# Fitting a minibinder to a Bacillota methylase

A tryptophan offers its broad aromatic ring from a helix of our target, a methylase from Bacillota. Around it lie small helical residues and loops rich in polar side chains.

Target sequence: MKWRQVFMSEPYNRKKAVEYAIRYGSHPNPEYVYYQGNDCTNFVSQCLRAGGAKNHYHPTHPWWYQNGKSSICWAVAASLYWYIRTVTQEKGFGIKAKTVSIKGDDLFNASIADLLEAGDIIQYRNNQNRIQHSAIITGFVSKGGIKEPLVSQHTFEAVNIPWRKNFKETIFHHIISIN

Starting minibinder, 65 residues: MSEAIREYKELMKRGGRSYEEFISVLKKLMDDIDDPKYVVEVNKILQEMVSQGSVTFEDVLKDRQ

This is the structural model for those sequences.
């Protein structure tokens, strides 16, 4: 029975998350609510759901979508960040990640590149220290011998664009487990 | 306790609360959402405000993103 718990808690399906992101990065999936002008984290949460992440009715950081409604941690960039950071420190259920941050887009290097895979999440902190944007890695290109992430996102809607953006800080979440 | 969290708690003790008062407090709460000392309680308050209809979910998203 012990090893069967791993079987019931399936690994993160990066292929399905990426396929979802590419399919719906340019336009919203009508099965989900669309938050005009503020959809970036809602979109990333949908990608994680497509990769197998299940609703988490966490007492302080709820991450769920049901009945046409989303929780705060599902749709708000800062709240998703803290859901991941909190759940990673806990045992058991939830989306867990190794998180690495860099100032701006400086100091991106081979170590960070080697950590990242398609389906991983990037978040961006603005000059007011607010985590303002979320995107999902859907591919890579080689640049100067180092693989560079390509992201897909909403707000604005795009598929396979460069990850580098004019933000104060870039936050990389390498997803370790879901559920 | 953050000033925003205190203001929310005082607002919830009063009768005759208005949408404008909730929006004012919401804006202050969003200043604290990225502070690890306050984020847990801020998230709970935001979910509560939306759940009770004191603000809309769109109000929360508009101020943030």
């Amino acid at each position: 029975m012990k090893w069967r718990q791993v079987f019931m808690s399936e690994p993160y399906n990066r292929k399905k998350a990426v396929e979802y992101a590419i399919r719906y990065g340019s336009h919203p999936n009508p099965e989900y609510v669309y938050y005009q002008g503020n959809d970036c984290t809602n979109f990333v949460s949908q990608c994680l759901r497509a990769g197998g992440a299940k609703n988490h009715y966490h007492p302080t950081h709820p991450w769920w979508y049901q009945n046409g409604k989303s929780s705060i941690c599902w749709a708000v960039a800062a709240s998703l960040y803290w859901y991941i950071r909190t759940v990673t420190q806990e045992k058991g259920f939830g989306i867990k990640a190794k998180t690495v941050s860099i100032k701006g887009d400086d100091l991106f290097n081979a170590s960070i590149a080697d950590l990242l895979e398609a389906g991983d999440i990037i978040q961006y902190r603005n000059n007011q220290n607010r985590i303002q944007h979320s995107a999902i890695i859907t591919g890579f290109v080689s640049k100067g011998g180092i693989k560079e992430p390509l992201v897909s996102q909403h707000t604005f809607e795009a598929v396979n664009i460069p990850w580098r953006k004019n933000f104060k800080e870039t936050i990389f979440h390498h997803i370790i487990s879901i559920n | 306790m953050s000033e925003a969290i205190r203001e929310y708690k005082e607002l919830m003790k009063r009768g005759g609360r208005s949408y404008e008062e909730f929006i004012s407090v919401l804006k202050k709460l969003m200043d604290d959402i990225d502070d690890p000392k306050y984020v847990v309680e801020v998230n709970k308050i935001l979910q509560e405000m939306v759940s009770q209809g004191s603000v809309t979910f769109e109000d929360v998203l508009k101020d943030r993103q």

Each step compares a variant with the template, the best design so far. All structures and binding effects here are computed, and would need confirming by experiment.

## Step 1: R64S

Q: Binder R64 sits in helix 4, its contacts unknown because the starting design has no reliable placement. How does R64S change binding?

A: It boosts predicted binding and becomes the template. Serine only grazes target V76, R130 and I131, so the benefit may come from removing a long, positive side chain near R130.

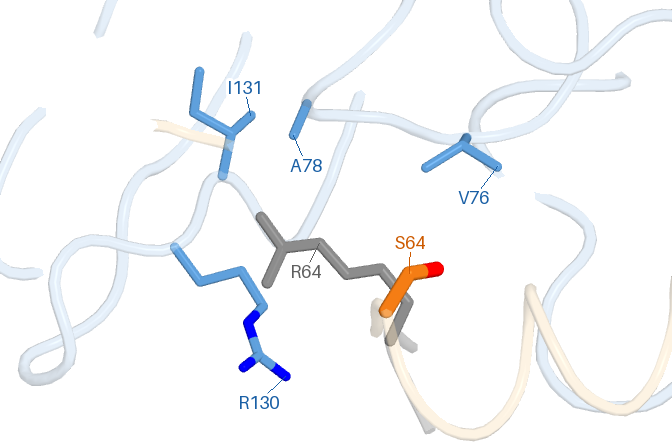
R64S with target V76, R130 and I131, showing the old side chain in gray, the new in orange and target residues in blue. These views use one predicted model apiece and draw its polar contacts as dashes; the discussion ignores those that don't recur across predictions.

## Step 2: Q65I

Q: The binder's terminal Q65 brushes target N38, C40, T41, A75, A77 and Q132. Does Q65I undermine the template?

A: Yes, predicted binding weakens, and Q65 stays. The variant cannot be placed reliably, so no contacts explain the result.

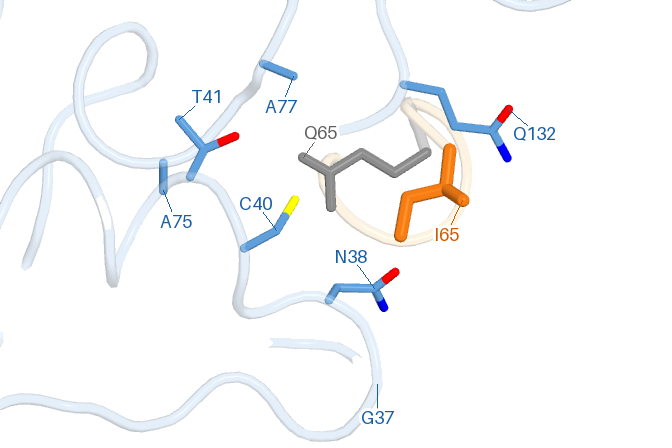
Q65I with target N38, A77 and Q132.

## Step 3: D63I

Q: Binder D63, in helix 4, hydrogen-bonds through its backbone to target R130. Would switching to D63I improve our design?

A: No, it is predicted to be a lateral move, and D63 stays. The bond survives, presumably because it needs no particular side chain.

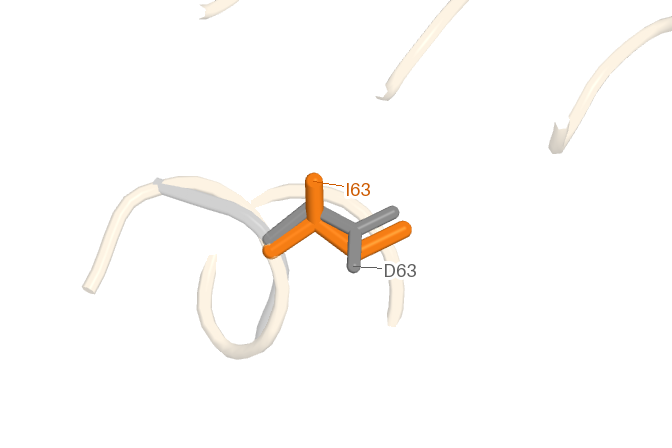
D63I, with no target residue near enough to draw.

## Step 4: F57M

Q: Binder F57, in helix 4, rests against target Y35, S70, S71, I72 and A75. Judge F57M: does binding drop?

A: No, predicted binding climbs sharply, giving a new template. Methionine keeps all those partners except S70. Binder K44 gains target T60 and binder Q47 gains target P62 and S71, while binder L61 leaves target A75. The flexible side chain may let helix 3 settle closer.

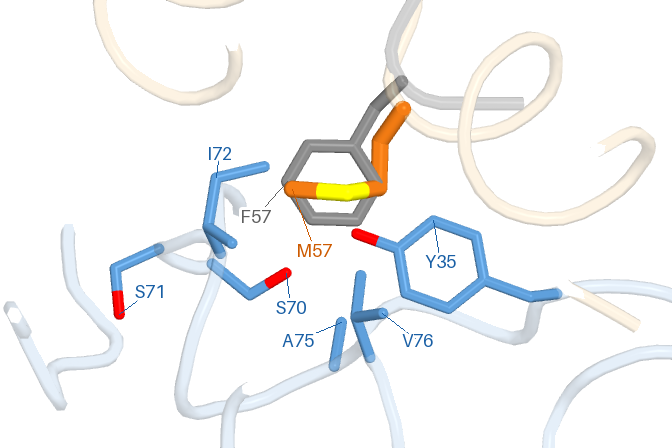
F57M with target Y35, S71, I72 and A75.

## Step 5: V39I

Q: Binder V39, in helix 3, leans on the target's tryptophan, W82. True or false: V39I costs some binding.

A: False; predicted binding is retained, and the template stands. Isoleucine still meets W82, suggesting room for another carbon. Binder D34 trades its hydrogen bond to W82 for contact with target R130.

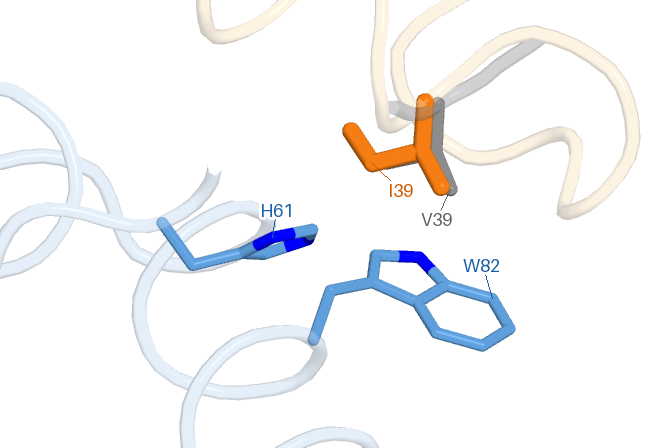
V39I with target H61 and W82.

## Step 6: I33G

Q: Binder I33, in helix 2, covers target A78. Does I33G compromise recognition?

A: Yes, severely in the prediction, so I33 stays. Glycine makes no lasting contact, and binder D34 loses its salt bridge to target R125. Lost hydrophobic packing and a looser helix are plausible causes.

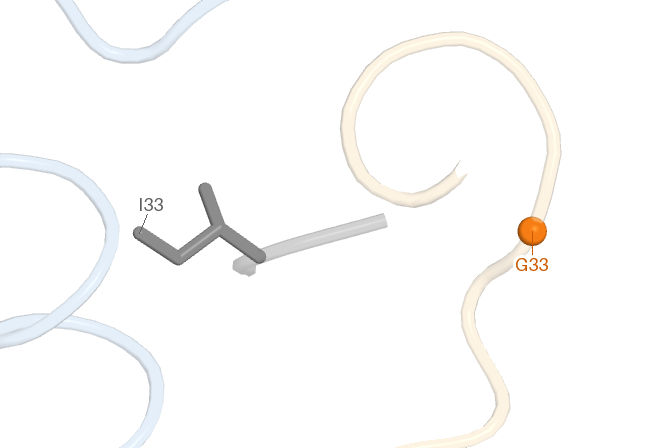
I33G, with the old binder overlaid on the new pose and no target residue within drawing range.

## Step 7: N43Y

Q: Binder N43, in helix 3, hydrogen-bonds to target S79 and the backbone of target T60. What does N43Y do to binding?

A: It greatly erodes predicted binding and is dropped. Tyrosine lies against target I72, V76 and A78 without either bond. Contacts appear elsewhere, but binder I33 loses A78, and binder D34 loses target W82 and R125. The ring probably displaces the binder.

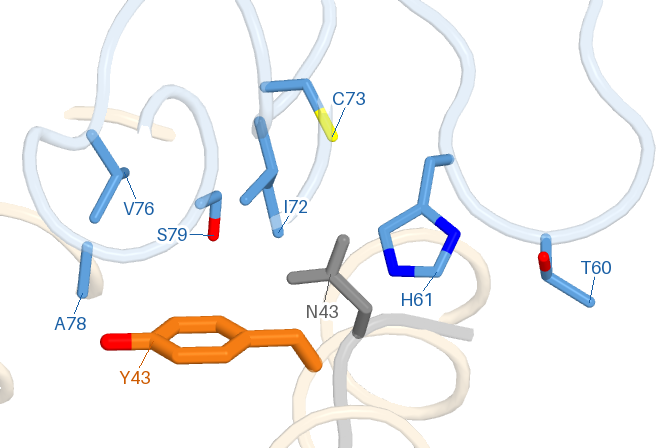
N43Y with target T60, I72, V76, A78 and S79.

## Step 8: L61F

Q: Binder L61, in helix 4, nestles among target Y35, N38 and V76. Does L61F undermine that fit?

A: Yes, predicted binding falls steeply, and L61 stays. Phenylalanine exchanges V76 for target A75. Binder V40 and N43 gain target H61, but binder M57 loses target S71 and A75, and binder E58 loses Y35. The ring seems to crowd its neighbours.

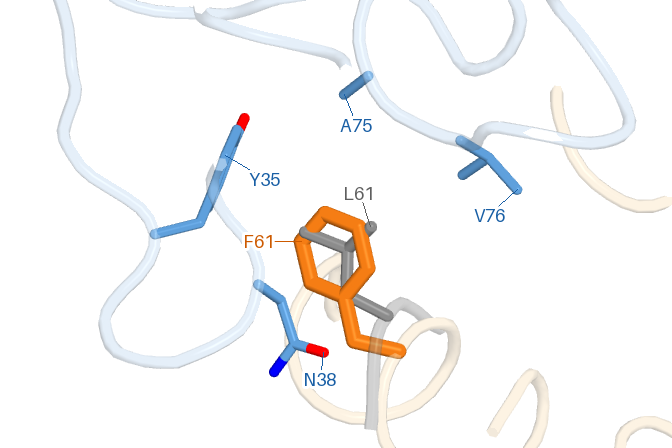
L61F with target Y35, N38, A75 and V76.

## Step 9: L61D

Q: L61D replaces that same leucine, beside target Y35, N38 and V76, with a short acid. Would this swap improve the template?

A: No, it is a large predicted setback and is discarded. Aspartate touches target N38 and A75, with a backbone hydrogen bond to N38, while binder D34 loses its bond to target W82. Both replacements give up V76, suggesting that leucine's shape matters alongside its hydrophobicity.

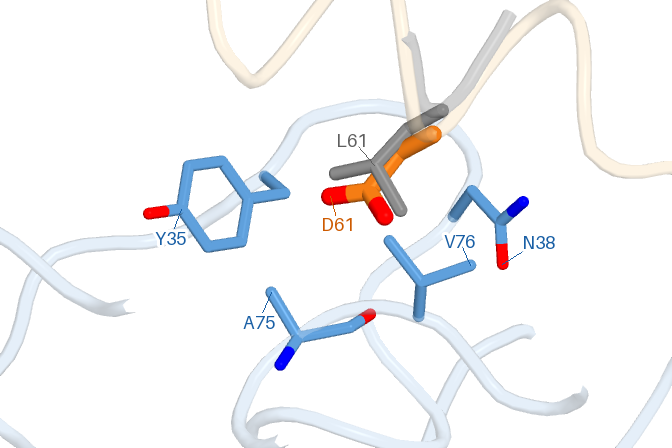
L61D with target Y35, N38, A75 and V76.

## Step 10: V40A

Q: Binder V40, in helix 3, touches target T60. Consider V40A: does binding fall?

A: No, predicted binding rises, and V40A joins the template. Alanine still touches T60, so the contacts leave the gain unexplained. Its smaller size or stronger preference for helices may help.

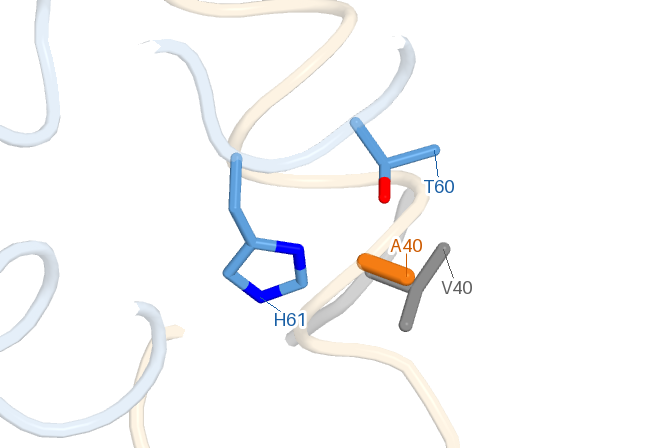
V40A with target T60 and H61.

## Step 11: P36V

Q: P36, in a binder loop, lies against target W82. True or false: P36V sacrifices binding.

A: True, much predicted binding is lost, and P36 stays. Valine still reaches W82, but binder M30, I33 and D34 lose target R130, A78 and R125, respectively. Proline's rigidity may hold this stretch in position.

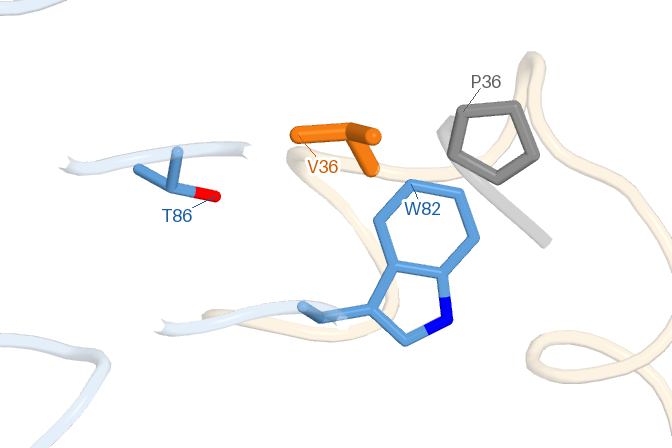
P36V with target W82 and T86.

## Step 12: M30G

Q: Binder M30, in helix 2, makes a backbone hydrogen bond to target R130. Does M30G impair recognition?

A: Yes, predicted recognition suffers, so M30 remains. Glycine holds no stable contact. Binder D31 gains target N129, but binder I33, D34 and P36 lose target A78, R125 and W82, respectively. Glycine probably loosens the helix that positions them.

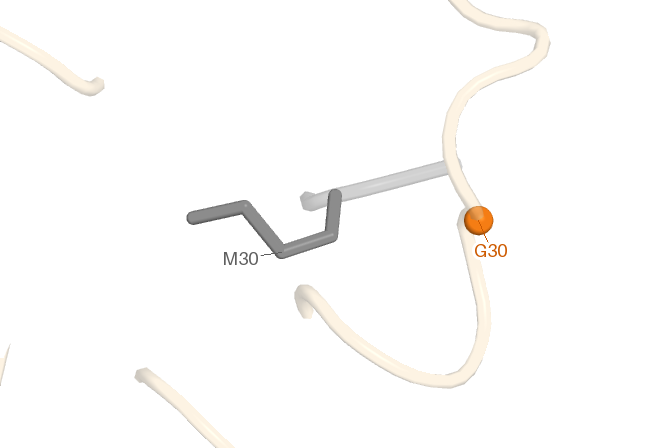
M30G, with the old binder overlaid on the new pose and no target residue near enough to show.

## Step 13: N43V

Q: Binder N43 now hydrogen-bonds to target H61 and S79 and touches target I72. How does N43V affect binding?

A: Predicted binding erodes badly, and N43 stays. Valine contacts target P62 and I72, while binder M30 and D63 lose their bonds to target R130. A side chain unable to hydrogen-bond likely suits this polar spot poorly.

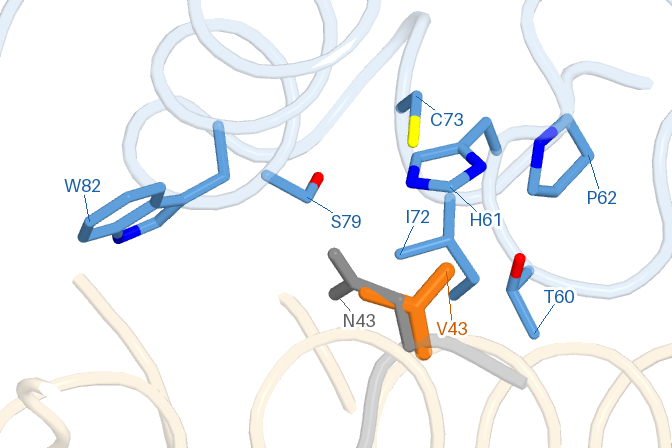
N43V with target H61, P62, I72 and S79.

## Step 14: Q65I

Q: In the present template, binder Q65 hydrogen-bonds to the backbone of target A77. Does Q65I undermine binding here?

A: No, it is predicted to keep pace, though it is not adopted. Isoleucine meets target Q132, and binder M30 loses its bond to target R130. Compared with step 2, a better-anchored binder may depend less on its tail.

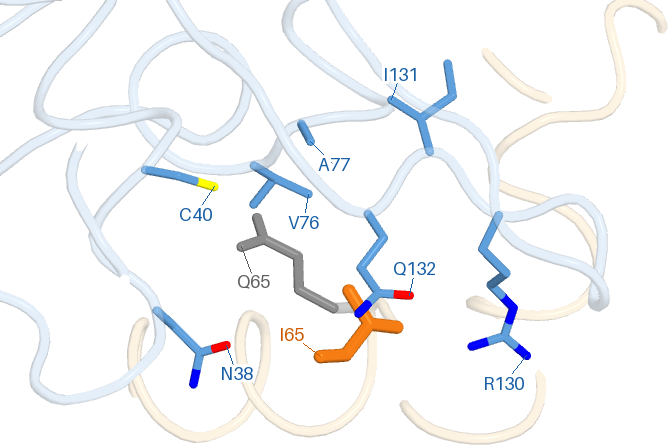
Q65I with target A77, R130 and Q132.

## Step 15: N43R

Q: N43R puts a long, charged side chain where binder N43 bonds to target H61 and S79. Would it make a better template?

A: No, the prediction is a major setback, and N43 remains. Arginine touches both partners but hydrogen-bonds to neither. Polarity apparently needs the appropriate reach as well.

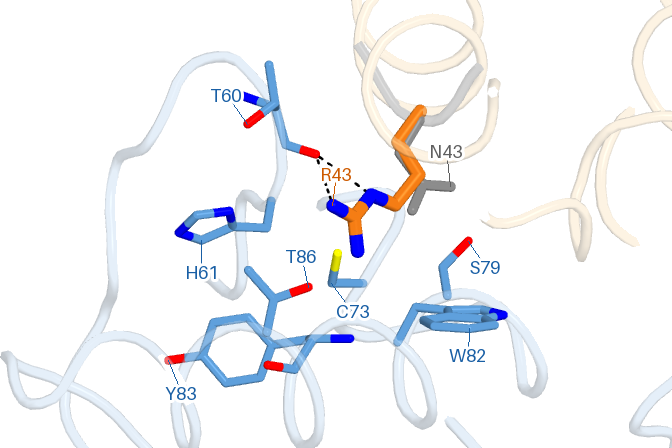
N43R with target H61, S79 and W82.

## Step 16: V39S

Q: V39S places a small polar residue where binder V39 meets target W82. Weigh this mutation: does binding drop?

A: No, predicted binding holds steady, and the template is unchanged. Serine keeps the contact. Binder I33 gains a backbone hydrogen bond to W82 and binder D34 meets target R130, perhaps compensating as binder A40 leaves target T60 and binder N43 loses its bond to target H61.

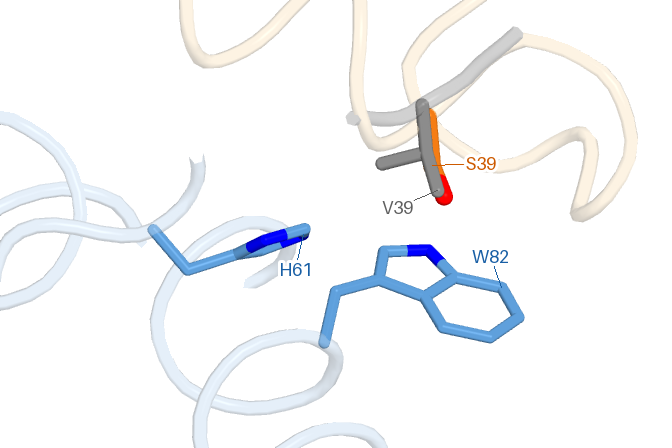
V39S with target H61 and W82.

## Step 17: P36F

Q: P36F replaces the binder's loop proline, against target W82, with an aromatic residue. True or false: this costs binding.

A: True, the predicted loss is large, and P36 stays. Phenylalanine still touches W82, so contacts do not explain it. As with valine, lost loop rigidity is plausible.

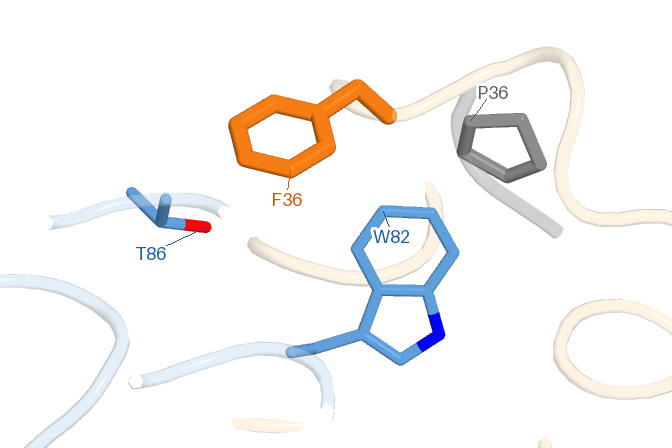
P36F with target W82 and T86.

## What this target wants from a binder

The best design carries R64S, F57M and V40A. It ranks far above the start in predicted binding and has a confidently modelled interface.

Final sequence: MSEAIREYKELMKRGGRSYEEFISVLKKLMDDIDDPKYVAEVNKILQEMVSQGSVTMEDVLKDSQ

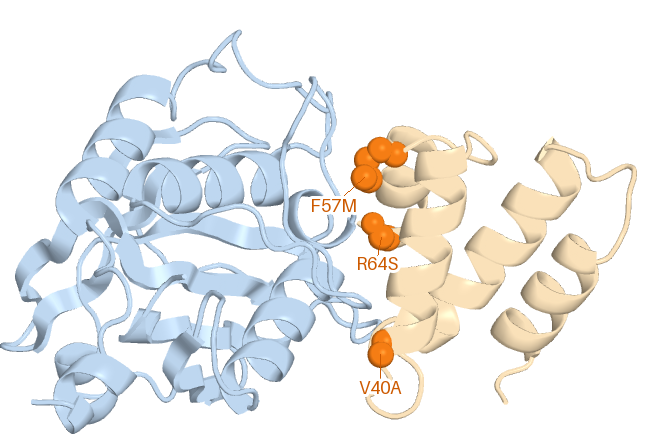
The final complex, with the target pale blue, the binder pale orange and side chains differing from the start as orange spheres.

The predictions favor asparagine at binder position 43, hydrogen-bonding to target H61 and S79. Around target Y35, they favor flexible methionine at binder position 57 and leucine at 61, both over phenylalanine. Near target A78 and W82, they favor hydrophobic I33 and rigid P36 on the binder. Between these, binder D34 bonds to target W82 and R125, although no mutation tests it directly.

Small residues are preferred at binder positions 40 and 64. Positions 39 and 63 tolerate the replacements tried, while 65 accepts isoleucine only in the later template. The predictions argue against glycine at 30 or 33, aspartate at 61, valine or phenylalanine at 36, and tyrosine, valine or arginine at 43.